# Designing a minibinder against Lactobacillus polyferredoxin

The target was polyferredoxin from Lactobacillus, possibly a single domain of it.

Target sequence: MIKYNPGSYSATAKGMSGEIKVDLTVDETAIKDMNVDVSGESIMFGKMAGPHLKDEILAKQSPDVDAITGATTTSKAVIEATKEALNQAKK

Starting minibinder: MSEEEKLFKEFEILKKAGKENEAYIKEMRKKENFTPEEVREIFKRARFLKDQKEVFSSFEEYGEIREAAEEIERFYEEEVKPFLEKVKKKYLN

The predicted pose of the binder on its target:
Amino acid sequence: MIKYNPGSYSATAKGMSGEIKVDLTVDETAIKDMNVDVSGESIMFGKMAGPHLKDEILAKQSPDVDAITGATTTSKAVIEATKEALNQAKK
Amino acid sequence: MSEEEKLFKEFEILKKAGKENEAYIKEMRKKENFTPEEVREIFKRARFLKDQKEVFSSFEEYGEIREAAEEIERFYEEEVKPFLEKVKKKYLN
Repeated sequence: MIKYNPGSYSATAKGMSGEIKVDLTVDETAIKDMNVDVSGESIMFGKMAGPHLKDEILAKQSPDVDAITGATTTSKAVIEATKEALNQAKK
Repeated sequence: MSEEEKLFKEFEILKKAGKENEAYIKEMRKKENFTPEEVREIFKRARFLKDQKEVFSSFEEYGEIREAAEEIERFYEEEVKPFLEKVKKKYLN
């Protein structure tokens, strides 16, 4: 099933203290790679949420994942940016 | 507030949360059987501890944070990992 126009897509969303950026690389059917930049967020909470959500989204192949306890605002921003980047990729 | 003060403020919050997660795992290890909700909670709290040790390890230049990272690592390897394997074998295979 073809879901995406192959390529690289980026989107941002406002986190708790700064801007969250998500970069995706997709082929026609799957997310092949993902980068989550939480450097503008809180020091430890952001560092926990970014890698965790990246792993969950890649495993599920969907941005519909649970927010991280203690990092809800950052989590929602990552999810929102991922949805936006995927929307740019959709046929 | 200085960057160091912000760092240690977050460290204390996460350390407290980590101790609560460790306590939960210790209590669950005493039990033989678990509900589906308990199984989900066990894995959720174990993931928190795993993520926490990774983050604390990023700040090893601070002795207090390094010591906390080492404690979590020991707890995870000695108590969490074997317990997760037991739960997986019984409920997920």

All structures and binding effects described here were computed, and none was measured.

## Helix 1, positions 10 and 14

The first mutant carried L14->F in the binder's helix 1. The starting design could not be placed reliably on the target, so L14 had no contacts to read. With L14->F applied, contact with the target was predicted to persist about unchanged. The mutant's placement was also uncertain, suggesting that a larger, aromatic side chain here was not enough to settle the interface. The starting design was kept.

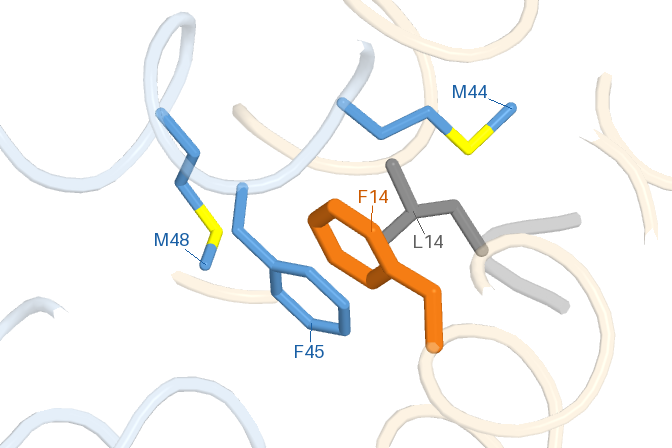
L14->F near target M44, F45 and M48, with the old side chain in gray, the new one in orange and target residues in blue. Here and below, any dashes link polar atoms that lie close in one sampled model; a bond that most other predictions lack is treated as absent in the text.

The next mutant combined E10->Q with L14->F, again with no dependable contacts for either old residue. For predicted binding to the target, the pair was beneficial, and this became the best design so far. Binder Q10 lay against target S42, M44 and F45 and hydrogen-bonded to the backbone of the latter two. Binder F14 nestled among target M44, F45, M48, G70 and A71.

Since L14->F alone had changed little, adding E10->Q made the difference, although it may have needed F14 alongside. Glutamine's amide can both donate and accept hydrogen bonds, and it probably suited this greasy patch better than a charged glutamate, which is costly to bury.

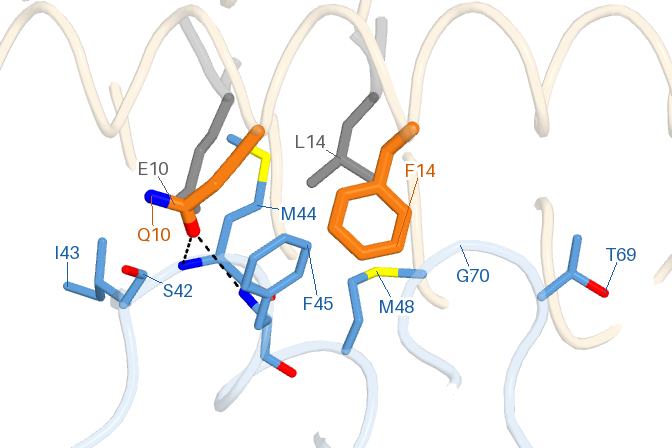
E10->Q and L14->F, with target S42, M44, F45, M48 and G70.

## Around the target helix, from I43 to E56

D51->F replaced an aspartate in the binder's helix 2 that only grazed target M48 and H52. For this mutant, binding was expected to be weaker than that of the best design so far, and it was set aside. No reliable placement emerged, so the contacts did not explain the loss.

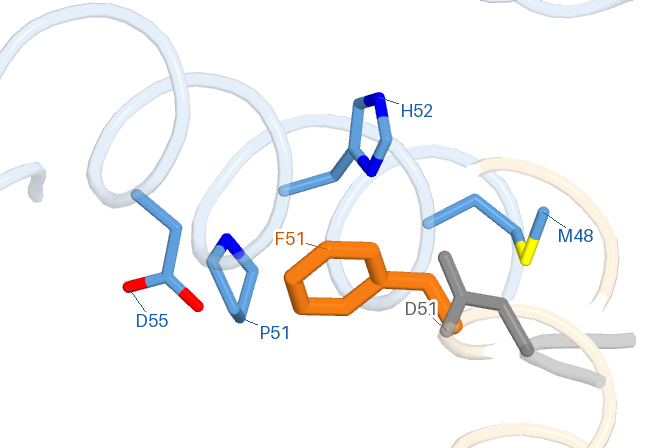
D51->F, with target M48, P51, H52 and D55.

L7->F enlarged a helix 1 leucine that just brushed target I43 and M44. What it produced in the prediction was much weaker binding, and L7 stayed. The mutant had no well-defined position on the target. Perhaps the rigid ring did not fit the space available, or disturbed the binder's own packing.

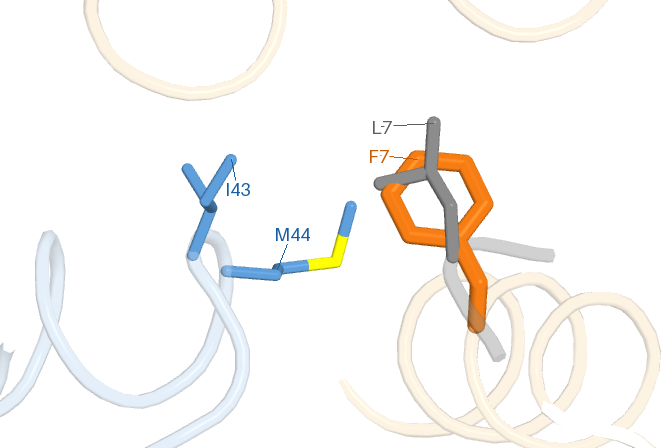
L7->F beside target I43 and M44.

F59->Y added a hydroxyl to a binder loop residue that rested on target I43 and M44. The computed call was far worse, and the mutation was dropped. The complex became uncertain, possibly because the hydroxyl entered nonpolar surroundings without a hydrogen-bond partner to replace the water it gave up.

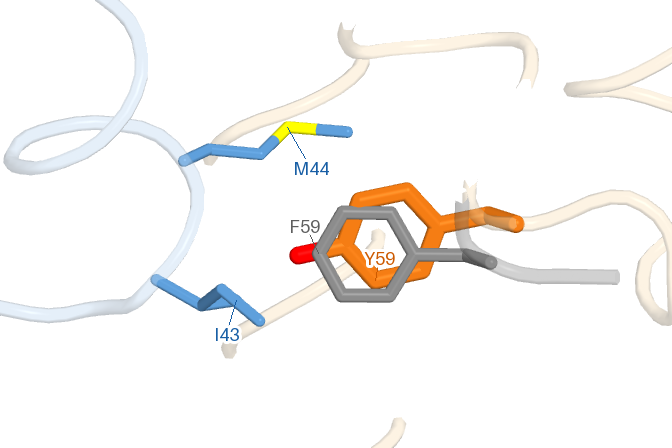
F59->Y beside target I43 and M44.

R47->N changed a helix 2 arginine that leaned on target H52 and formed a salt bridge with target D55. Modelled engagement of the target waned sharply, so R47 was retained. No new contacts could be trusted. Asparagine is short and neutral, and the likely cost was the loss of both the reach and the charge needed to meet the target's acidic side chains.

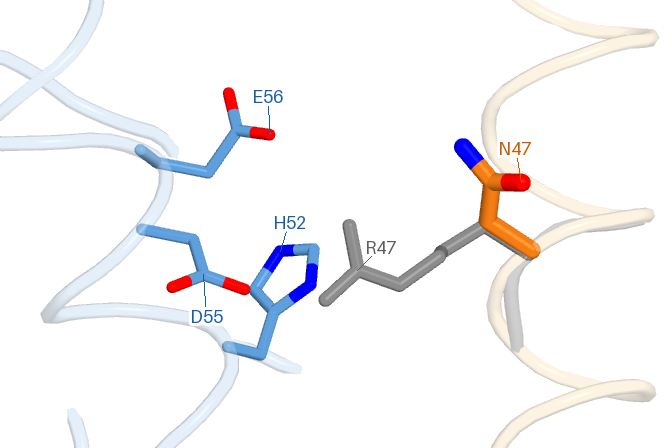
R47->N laid onto the earlier design's pose, with target H52, D55 and E56.

V55->L lengthened a helix 2 side chain that sat against target K47 and M48. With this mutation applied, contact with the target was expected to weaken, and V55 remained. The mutant lacked a clear binding position. Leucine generally favors helices more than valine does, so crowding seemed a likelier cause than a weakened helix.

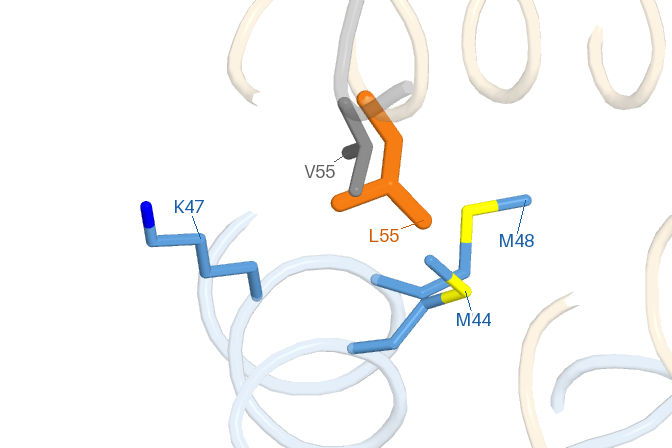
V55->L, with target M44, K47 and M48.

Q52->Y put an aromatic ring in place of a helix 2 glutamine that touched target M48. For predicted binding, the mutation was highly beneficial, and it joined E10->Q and L14->F in the best design so far. Binder Y52 kept the contact with target M48 and added a hydrogen bond to the backbone of target T69. Tyrosine probably suited the site because its ring could cover the methionine while its hydroxyl reached the neighboring loop.

Other contacts shifted too. Binder L7 now packed against target M44, and binder R47 met target E56 while losing its salt bridge to D55. Binder K44 exchanged its salt bridge with target D66 for simple packing, and binder F48 left target M48. The gain may therefore have reflected a small reseating of the binder as well as the new bond.

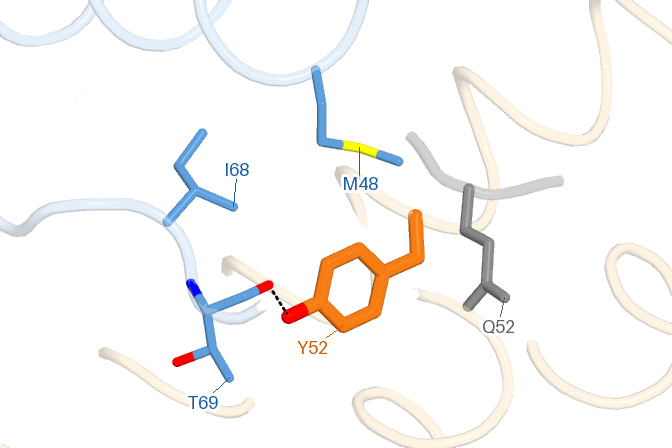
Q52->Y, with target M48, I68 and T69.

## The binder residues surrounding target M44

F11->Y added a hydroxyl to a helix 1 ring that lay on target M44. What this produced was far weaker predicted binding than in the best design so far, and F11 was kept. The mutant could not be positioned with any certainty. As at binder position 59, a polar tip may have been unwelcome in a snug, nonpolar space.

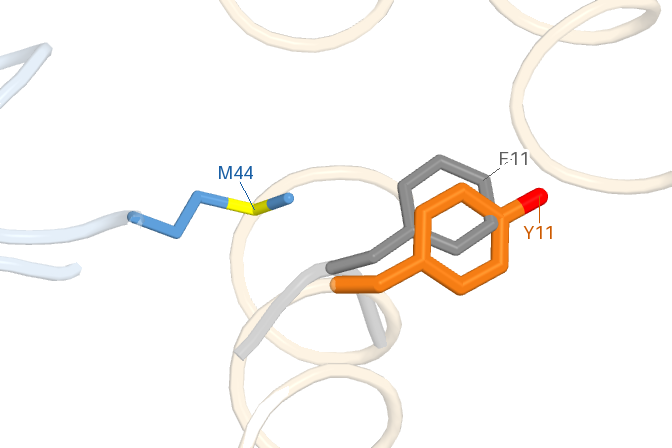
F11->Y beside target M44.

Q10->I replaced the binder glutamine that contacted target S42, M44 and F45 and hydrogen-bonded to the backbone of M44 and F45. The predicted verdict was far worse, and the mutant was discarded. It gave no dependable complex. Isoleucine's side chain cannot form hydrogen bonds, and hydrophobic contact apparently could not substitute for them.

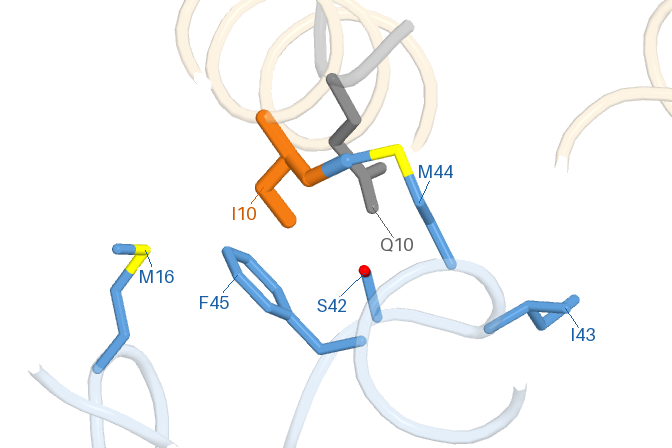
Q10->I, with target M16, S42, M44 and F45.

Q10->I was then paired with V55->W, changing both that backbone-binding glutamine and the binder valine next to target K47 and M48. Computed engagement of the target fell steeply relative to the best design so far, and neither mutation was carried forward. The binding position was again unresolved. Tryptophan did not rescue Q10->I, but its own effect could not be separated, because Q10->I alone had already caused a large predicted loss.

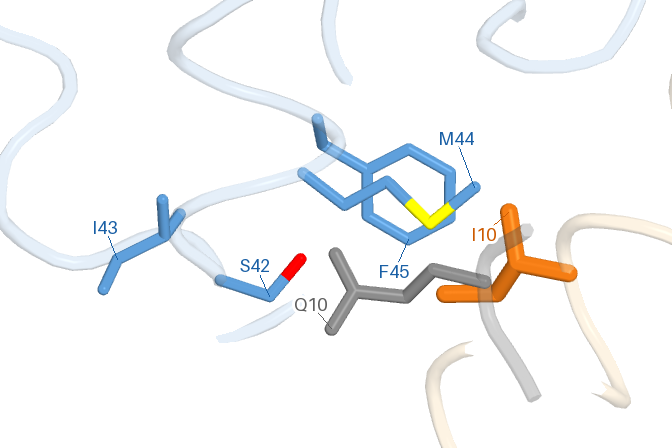
Q10->I in the double mutant, with target S42, I43, M44 and F45.

## Contacts near the target loops at D66 and S42

K44->A trimmed a helix 2 lysine that lay against target D66. With K44->A applied, contact with the target was predicted to weaken greatly, so the lysine stayed. The mutant had no settled placement. Although the salt bridge had already gone with Q52->Y, the long, positive side chain may still have supplied packing and a favorable charge near the aspartate.

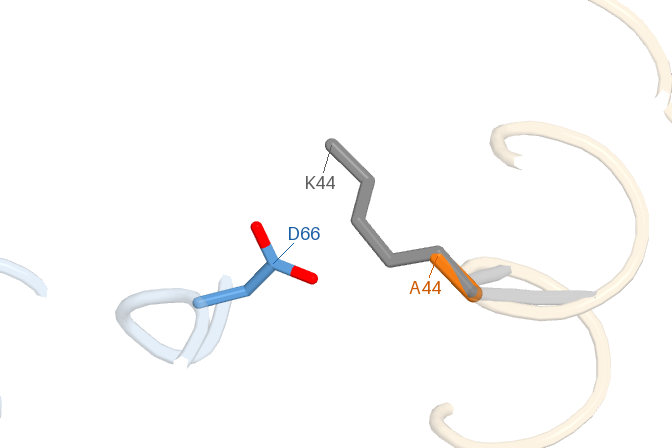
K44->A superimposed on the earlier design's pose, with target D66.

F59->N changed the binder loop phenylalanine, which by now touched target K47 as well as I43 and M44. For modelled binding, the mutation was severely detrimental, and it was not kept. No reliable contacts remained to inspect. A small amide probably could not cover the nonpolar surface as the ring had. Together with F59->Y, this suggested that the position wanted a large side chain free of polar groups.

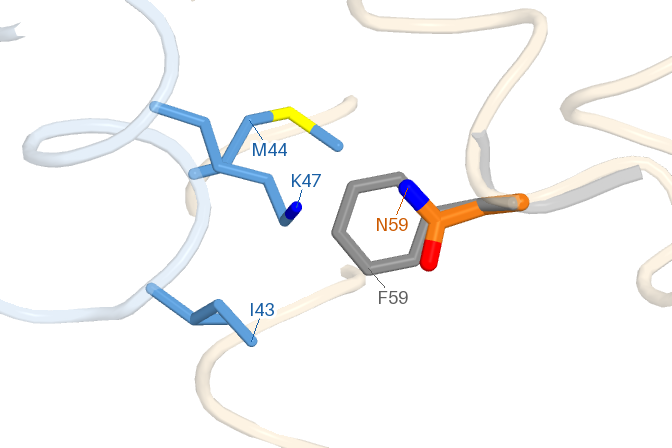
F59->N superimposed on the earlier design's pose, with target I43, M44 and K47.

Q10->K placed a positive charge where the binder's glutamine touched target S42 and bonded to the backbone of target M44 and F45. For this mutant, binding was expected to be much weaker than that of the best design so far, and Q10 was retained. Its position on the target was uncertain. Lysine's side chain can donate hydrogen bonds but cannot accept them, and its charge resists burial. With glutamate, isoleucine and lysine all faring worse than glutamine, a neutral amide looked like the best match for this stretch of backbone.

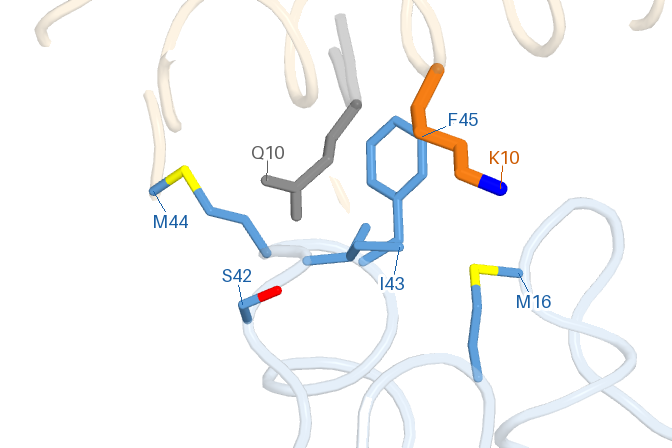
Q10->K, with target M16, S42, M44 and F45.

## Between target H52 and the loop from D66 to A71

D51->F was tried on the design carrying Y52, in which binder D51 rested against target H52. What it produced was tighter predicted binding, and the mutant became the best design so far. Binder F51 spanned target H52, E56 and I68, and binder F48 gained a contact with target A67. Meanwhile, binder Q10 lost its hydrogen bond to the backbone of target F45, and binder R47 no longer packed against target E56.

The same mutation had been unfavorable earlier, and the two backgrounds differed only by Q52->Y. A plausible reading was that Y52 seated helix 2 so that the new ring could fit between the target's helix and loop. A mutation's value can depend on its neighbors.

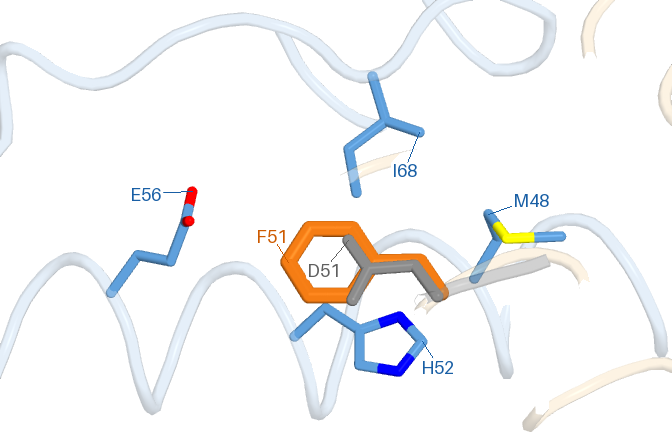
D51->F, with target M48, H52, E56 and I68.

F14->M and E54->D were made together. Binder F14 had contacted target M44, F45, M48, G70 and A71, while E54, in helix 2, had hydrogen-bonded to target H52. The computed call on the pair was far worse, and both were dropped. The mutant could not be placed reliably. Flexible methionine may have filled the ring's space poorly, or the shorter aspartate may have fallen short of the histidine, but neither mutation was tested alone.

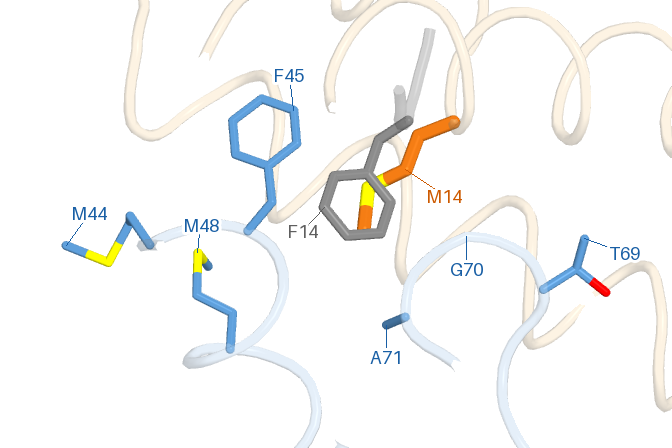
F14->M, with target M44, F45, M48, T69, G70 and A71.

F48->M and Y52->S replaced two aromatic residues in helix 2. Binder F48 had lain along target D66, A67, I68 and T69, and binder Y52 had linked target M48 to the backbone of T69. Predicted engagement of the target waned greatly, and the pair was not adopted. No trustworthy complex emerged. Losing both rings probably loosened the hold on the target loop, though the share due to each mutation remained unknown.

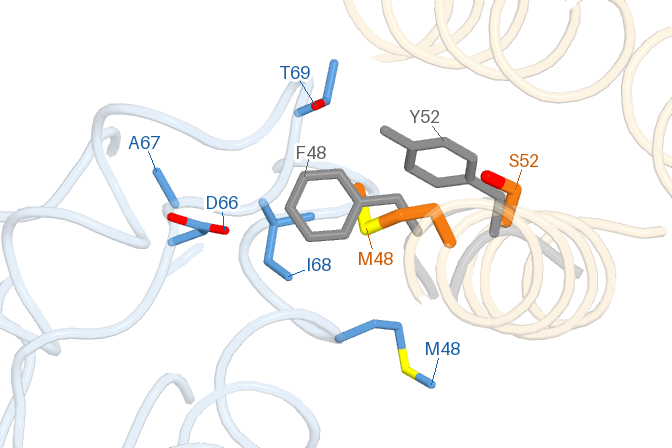
F48->M and Y52->S, with target M48, D66, A67, I68 and T69.

## The whole interface

The best design overall carried E10->Q, L14->F, D51->F and Q52->Y. It was predicted to bind far better than the starting design, with a confidently modelled interface.

Final sequence: MSEEEKLFKQFEIFKKAGKENEAYIKEMRKKENFTPEEVREIFKRARFLKFYKEVFSSFEEYGEIREAAEEIERFYEEEVKPFLEKVKKKYLN

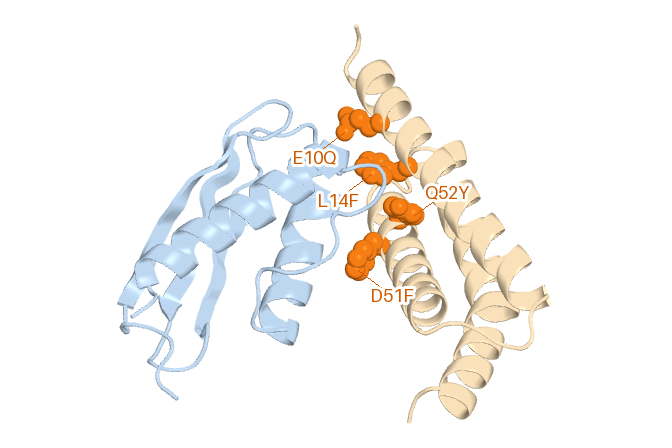
The whole final complex, with the target in pale blue, the binder in pale orange and the side chains that differ from the start as orange spheres.

The predictions favored nonpolar cover for the target patch formed by I43, M44, F45 and M48. Binder F11, F14, F56 and F59 supplied rings around target M44, and the compact binder V55 met target K47 and M48. At the edge of this patch, binder position 10 did best with a neutral glutamine bonded to the target backbone.

Along the target loop from D66 to A71, the favored binder had phenylalanine at 48 and a tyrosine at 52 that reached the backbone of target T69, with binder I13 and A17 adding contacts that were never varied. Phenylalanine at binder position 51 helped only once Y52 was present. Long, charged side chains completed the modelled interface: binder K44 against target D66, binder R47 in salt bridges with target E56 and D66, and binder E54 hydrogen-bonded to target H52.

In the binder, the predictions argued against charge or a purely hydrophobic side chain at 10, polar groups at 11 and 59, extra bulk at 7 and 55, and short, neutral replacements at 44 and 47. They also disfavored giving up F14 together with E54, or F48 together with Y52.